Side-chain requirements of a minibinder for a Lactobacillus crispatus mucin-binding protein

A lysine just short of the end of the target's chain places a positive charge on a surface otherwise rich in glutamate and threonine. The target is a mucin-binding protein from Lactobacillus crispatus, possibly a single domain of it, and the binder is a 93-residue miniprotein.

Target sequence: MNRSVTYERTVNFVDETGKQMADPEKQNLTFNQTGDKDLATDTIKWAPVDSQSFEEVAAKNVAGYTSDKQAISAETVMPSDGDFSENHTENLKIT

Starting binder: NEEEEPEEPEKPGETEEERKARKERRIRWLTNRIIRLEAKMIAVIKDLMAWLAKVKDPEARERLIKLAADEFGSAFRRYMRAQARLIEVLAEP

Computed backbone of the complex, before any changes:
Amino acid sequence: MNRSVTYERTVNFVDETGKQMADPEKQNLTFNQTGDKDLATDTIKWAPVDSQSFEEVAAKNVAGYTSDKQAISAETVMPSDGDFSENHTENLKIT
Amino acid sequence: NEEEEPEEPEKPGETEEERKARKERRIRWLTNRIIRLEAKMIAVIKDLMAWLAKVKDPEARERLIKLAADEFGSAFRRYMRAQARLIEVLAEP
Repeated sequence: MNRSVTYERTVNFVDETGKQMADPEKQNLTFNQTGDKDLATDTIKWAPVDSQSFEEVAAKNVAGYTSDKQAISAETVMPSDGDFSENHTENLKIT
Repeated sequence: NEEEEPEEPEKPGETEEERKARKERRIRWLTNRIIRLEAKMIAVIKDLMAWLAKVKDPEARERLIKLAADEFGSAFRRYMRAQARLIEVLAEP
């Protein structure tokens, strides 16, 4: 048996009025698991999943602008059993 | 984000003490995640209010509101999932 889930993180680069200064950075992680049905218990035994990480997103320098926001930190993700029921999203900004 | 570790799987041959300790770590991790998500949601609203106090152009205010709504919405969904998961963990024997 197989299941998968995707985590998406979107980082918007905006000025002091909320206007986009650059194309957003989109980061995706996809987790795939294979599982075997345990006929003795009638349950699925999923193979272990390794964690994956979103990489840090640095502030962008735009002509005439100095960002006062720090980078968006790296984030390590390891899905739990319940997390495979739907995909996950996060929206962030750097000003 | 220092505490990005998900829940640990049950190990074969685990003692009762080990199982209880694992459950307590999962509860602590989820509780801390919920607190951080609550703080993030509050910070998003405070940040928006500060921006709207300074920015008067209607189009700019609309953009700022939409950005805040997107940030809040994703944090809220993560918060609700963490709460649902904590309830499940607390109900485990």

That lysine, target K93, shares a strand with H88, E90 and N91. The binder lays its second helix along this strand, with further contacts from its first helix and N-terminal loop. All structures and effects on binding here are a prediction model's presumably reasonable guesses, and none is measured. Substitutions are always in the binder, and each mutant is made from and compared with the template, the best design so far.

The first mutant combines E4→R, P6→R, W51→Y and A60→K. E4 lies near the like charge of target E75, P6 rests on target M78, W51 on E16 and T95, and A60 on T17. Computed binding goes down sharply. No reliable pose emerges, and the substitutions cannot be judged separately.

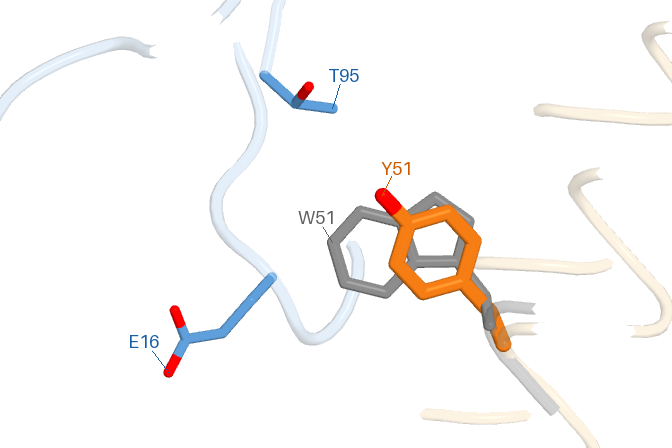
W51→Y beside target E16 and T95, with the old side chain gray, the new one orange and target residues blue. In every panel, a dashed line is a polar contact in that particular model; the text follows the consensus of the predictions, so the two can differ.

E5→H changes a loop residue with no steady contact, while D70→N neutralizes a second-helix residue lying against target N91. This mutant is a better predicted binder and becomes the template. N70 stays against N91, and H5 has no steady partner. Binder E7 gains target M78, while binder D47 loses its salt bridge to K93. Shedding negative charge may suit this acidic surface, though either substitution could be responsible.

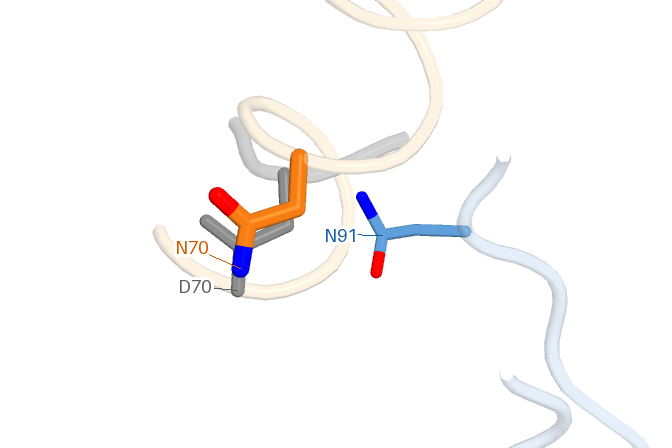
D70→N beside target N91.

E4→Q and E7→K both alter the loop, where E4 now lacks a steady contact and E7 touches target M78 and S80. The pair is predicted to diminish binding. Neither new residue holds onto the target, and the pose shifts, with binder R81 pairing with target E86. Removing negative charge is apparently not helpful everywhere.

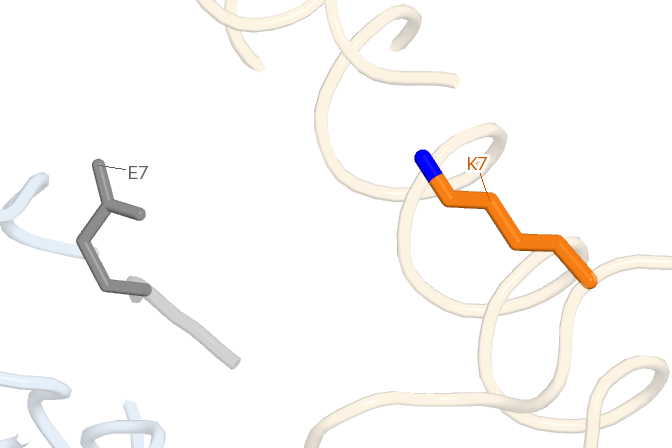
E7→K, with no target residue close enough to be drawn.

P6→G removes a rigid loop residue that leans on target M78. Computed binding goes up greatly, and the glycine is carried forward. G6 has no steady contact, but neighbouring H5 now packs against target V77, and binder R77 hydrogen-bonds to target T89. A more flexible backbone probably lets the histidine settle onto the surface.

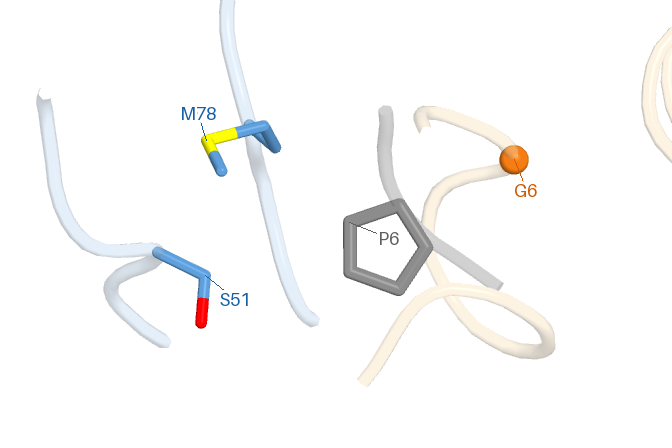
P6→G with target S51 and M78.

The next mutant carries V55→Y, A60→Q, E71→D and R81→H. V55 grazes target E16, A60 contacts T17, and E71 forms a salt bridge with K93. R81 hydrogen-bonds to target S80, lies on G82 and pairs with D83. The result is a far poorer predicted binder. Without a dependable pose, the cause remains open.

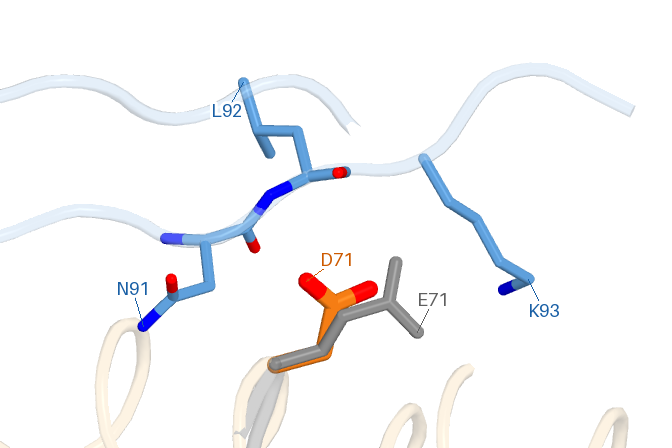
E71→D beside target N91, L92 and K93.

R81→H alone tests the second-helix arginine that reaches target S80, G82 and D83. It is predicted to diminish binding strongly. H81 hydrogen-bonds to D83 and packs against target H88, but the salt bridge is gone. Although binder E7 gains target S80 and D47 regains K93, these seem not to replace arginine's reach and charge.

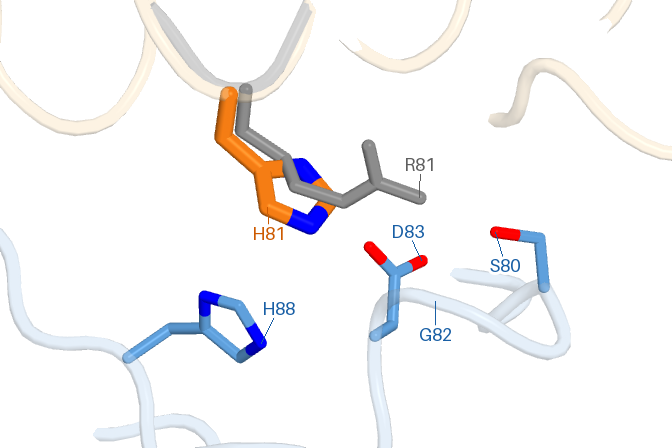
R81→H among target S80, G82, D83 and H88.

E71→V and R85→G replace the partner of target K93 and a residue resting on target S80. Computed binding goes down steeply, and the model cannot place the binder with confidence. Valine cannot pair with lysine, and glycine tends to loosen a helix, so either may contribute.

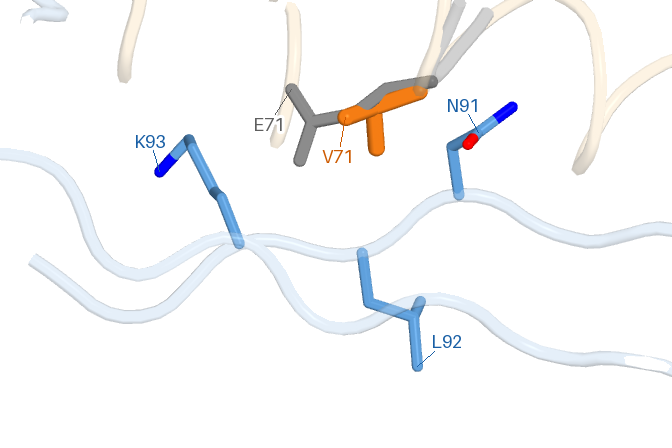
E71→V beside target N91, L92 and K93.

L64→P, E71→Y, R81→A and R85→M all fall in the second helix. L64 covers target T17 and G18, while the others contact K93, the S80 to D83 stretch and S80, respectively. This is a much poorer predicted binder, with no trustworthy pose. The loss of R81 might suffice, and proline probably distorts the helix as well.

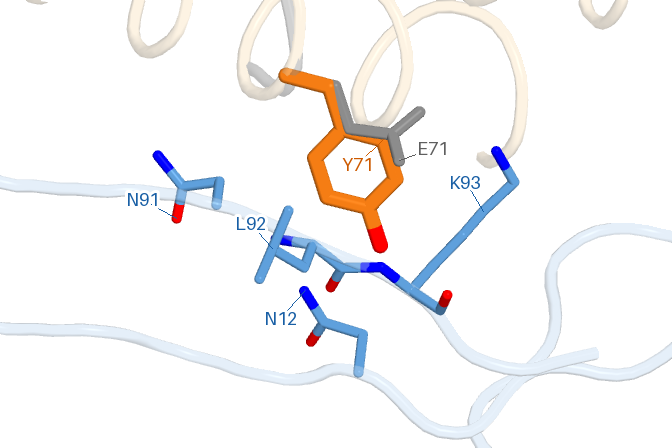
E71→Y with target N12, N91, L92 and K93.

Q83→I changes a second-helix position with no steady target contact. Computed binding is essentially unchanged, and the template stays. Isoleucine finds no partner either, which probably explains the tolerance.

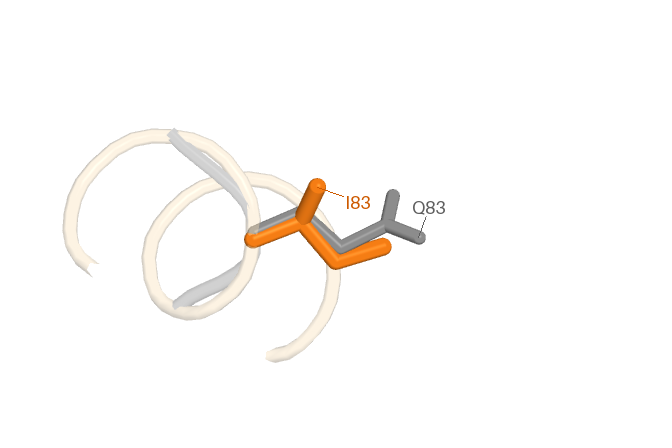
Q83→I, with no target residue near enough to be drawn.

R63→K keeps the charge of a second-helix residue that hydrogen-bonds to target T17, including its backbone, and lies across G18 and K19. Predicted binding is greatly diminished, and no convincing pose remains. Charge alone seems insufficient, since lysine lacks the broad guanidinium group that can donate several hydrogen bonds at once.

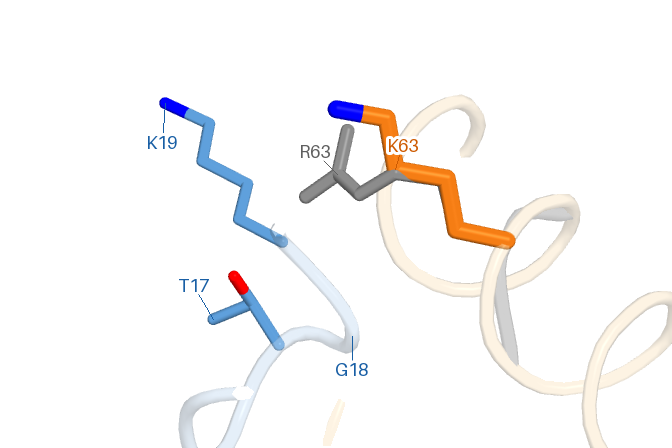
R63→K beside target T17, G18 and K19.

E4→I puts a hydrophobic side chain at a loop position that now touches target T76. Computed binding goes down. Isoleucine still touches T76, so the contacts do not explain the decline.

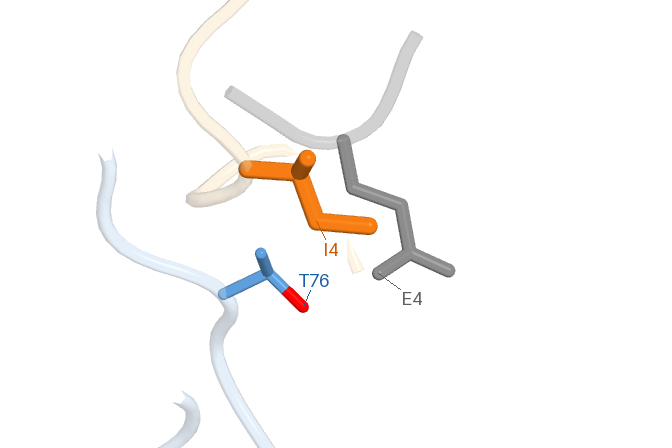
E4→I beside target T76.

E7→K is next paired with S74→N. E7 rests on target M78, while S74, in the second helix, sits against E90 and hydrogen-bonds to the backbone of N91. The mutant is a far poorer predicted binder, and its placement is uncertain. Asparagine may crowd this close approach to the strand, but its effect cannot be separated from the lysine's.

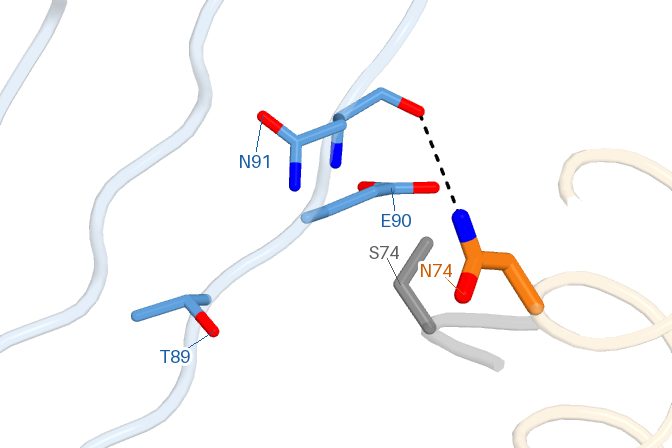
S74→N with target T89, E90 and N91.

Combining E7→K with E71→D changes the residues that meet target M78 and K93. Computed binding goes down heavily, again without a credible pose. Aspartate may be too short to reach K93, although neither substitution is tested alone.

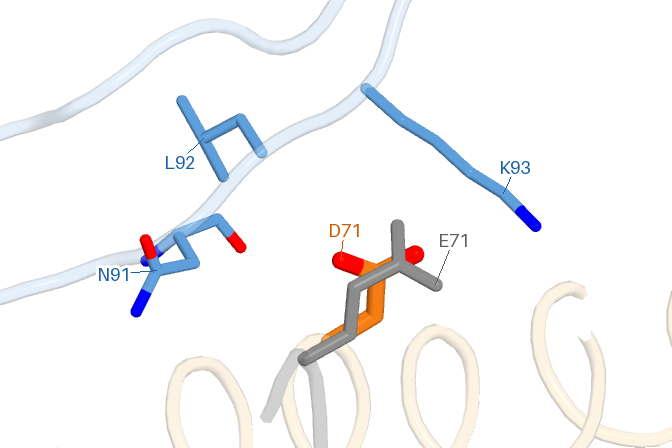
E71→D next to target N91, L92 and K93.

E4→D shortens the loop residue touching target T76 while keeping its charge. Predicted binding holds about level, and the template is retained. D4 keeps the contact. Set beside the isoleucine result, this suggests that polarity or charge matters more here than length.

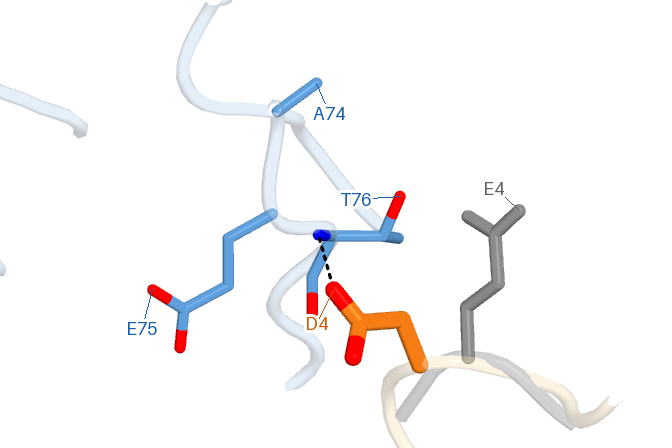
E4→D beside target A74, E75 and T76.

R33→I replaces a first-helix residue that brushes target E75, and L67→F enlarges a second-helix residue seated on target N12, V14 and G18. Together they are predicted to diminish binding severely, leaving no reliable pose. The ring may be too bulky for that seat, or the lost positive charge may matter.

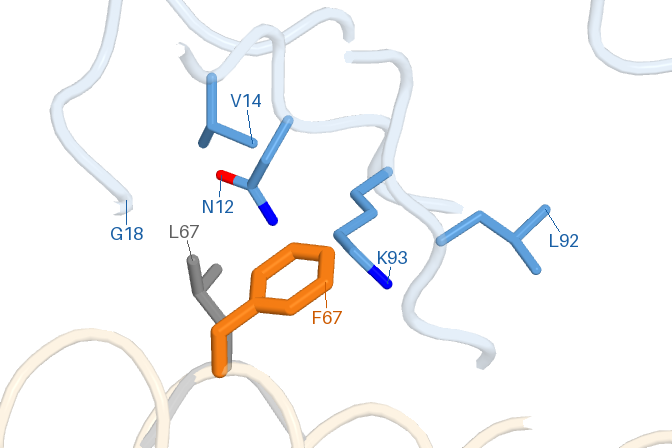
L67→F among target N12, V14, G18, L92 and K93.

I35→E, V44→I, K46→L and W51→F all lie in the first helix. Only W51 steadily touches the target, at K93 and T95. The set is predicted to boost binding and becomes the template. F51 packs against target E16 and T95, and binder K40 and D47 regain salt bridges to E90 and K93, while R77 loses its bond to T89. The smaller ring may let the helix sit better, but no single substitution can be credited.

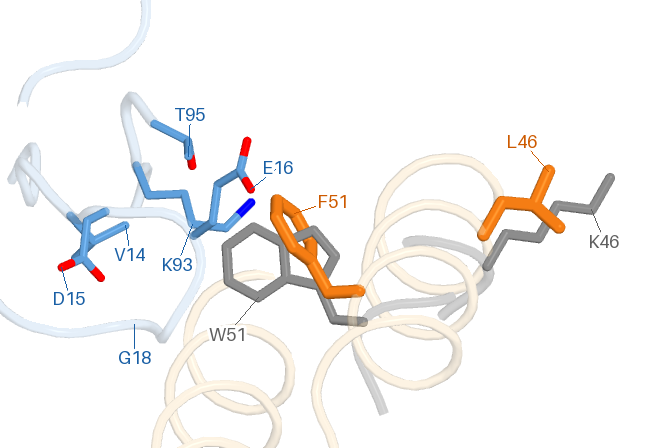
W51→F and K46→L with target V14, D15, E16, G18, K93 and T95.

H5→E restores the starting residue where histidine now lies across target T76, V77 and M78. Computed binding goes down markedly. Glutamate makes no steady contact, and binder E71 loses its salt bridge to K93. Histidine therefore matters in this template, probably because its ring suits a largely nonpolar patch next to acidic E75.

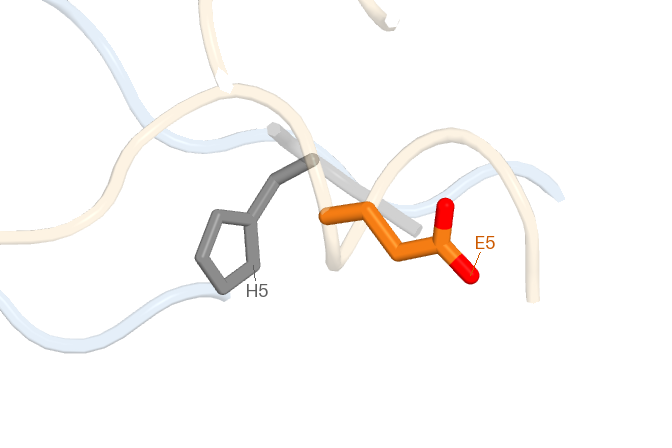
H5→E, with no target residue close enough to be drawn.

The best design overall carries E5→H, P6→G, I35→E, V44→I, K46→L, W51→F and D70→N. It is a far better predicted binder than the starting design, with a confidently modelled interface.

Best binder: NEEEHGEEPEKPGETEEERKARKERRIRWLTNRIERLEAKMIAIILDLMAFLAKVKDPEARERLIKLAANEFGSAFRRYMRAQARLIEVLAEP

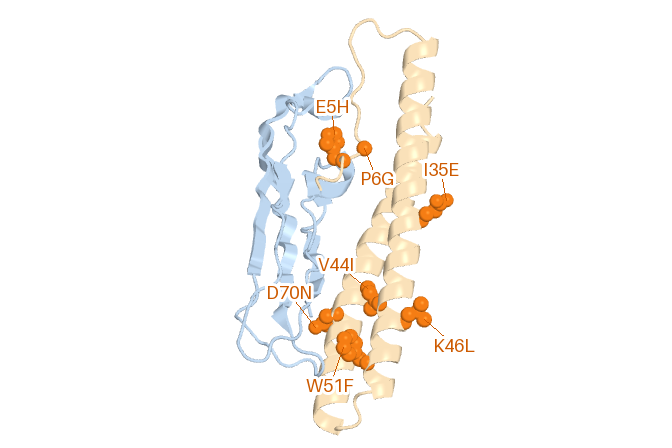
The whole complex, with the target pale blue, the binder pale orange and side chains that differ from the start as orange spheres.

The predictions favor a binder with arginine at 63 to hydrogen-bond to target T17, arginine at 81 near target H88 and D83, and histidine at 5 on target T76 to M78, followed by a flexible glycine. Single substitutions support each of these choices, and also favor an acidic residue over isoleucine at 4.

The evidence for the rest of the interface is less direct. The best model pairs binder D47 and E71 with target K93, and binder R33, K40 and R78 with the acidic E75 and E90. It has phenylalanine at 51 against target E16 and T95, leucines at 64 and 67 over the region around G18, and small residues at 60 and 74. The predictions argue against lysine at 63, histidine at 81, glutamate at 5 and proline at 6. Lysine at 7, replacement of E71 and extra bulk at 60, 67 or 74 also look best avoided, though these appear only in combination with other substitutions.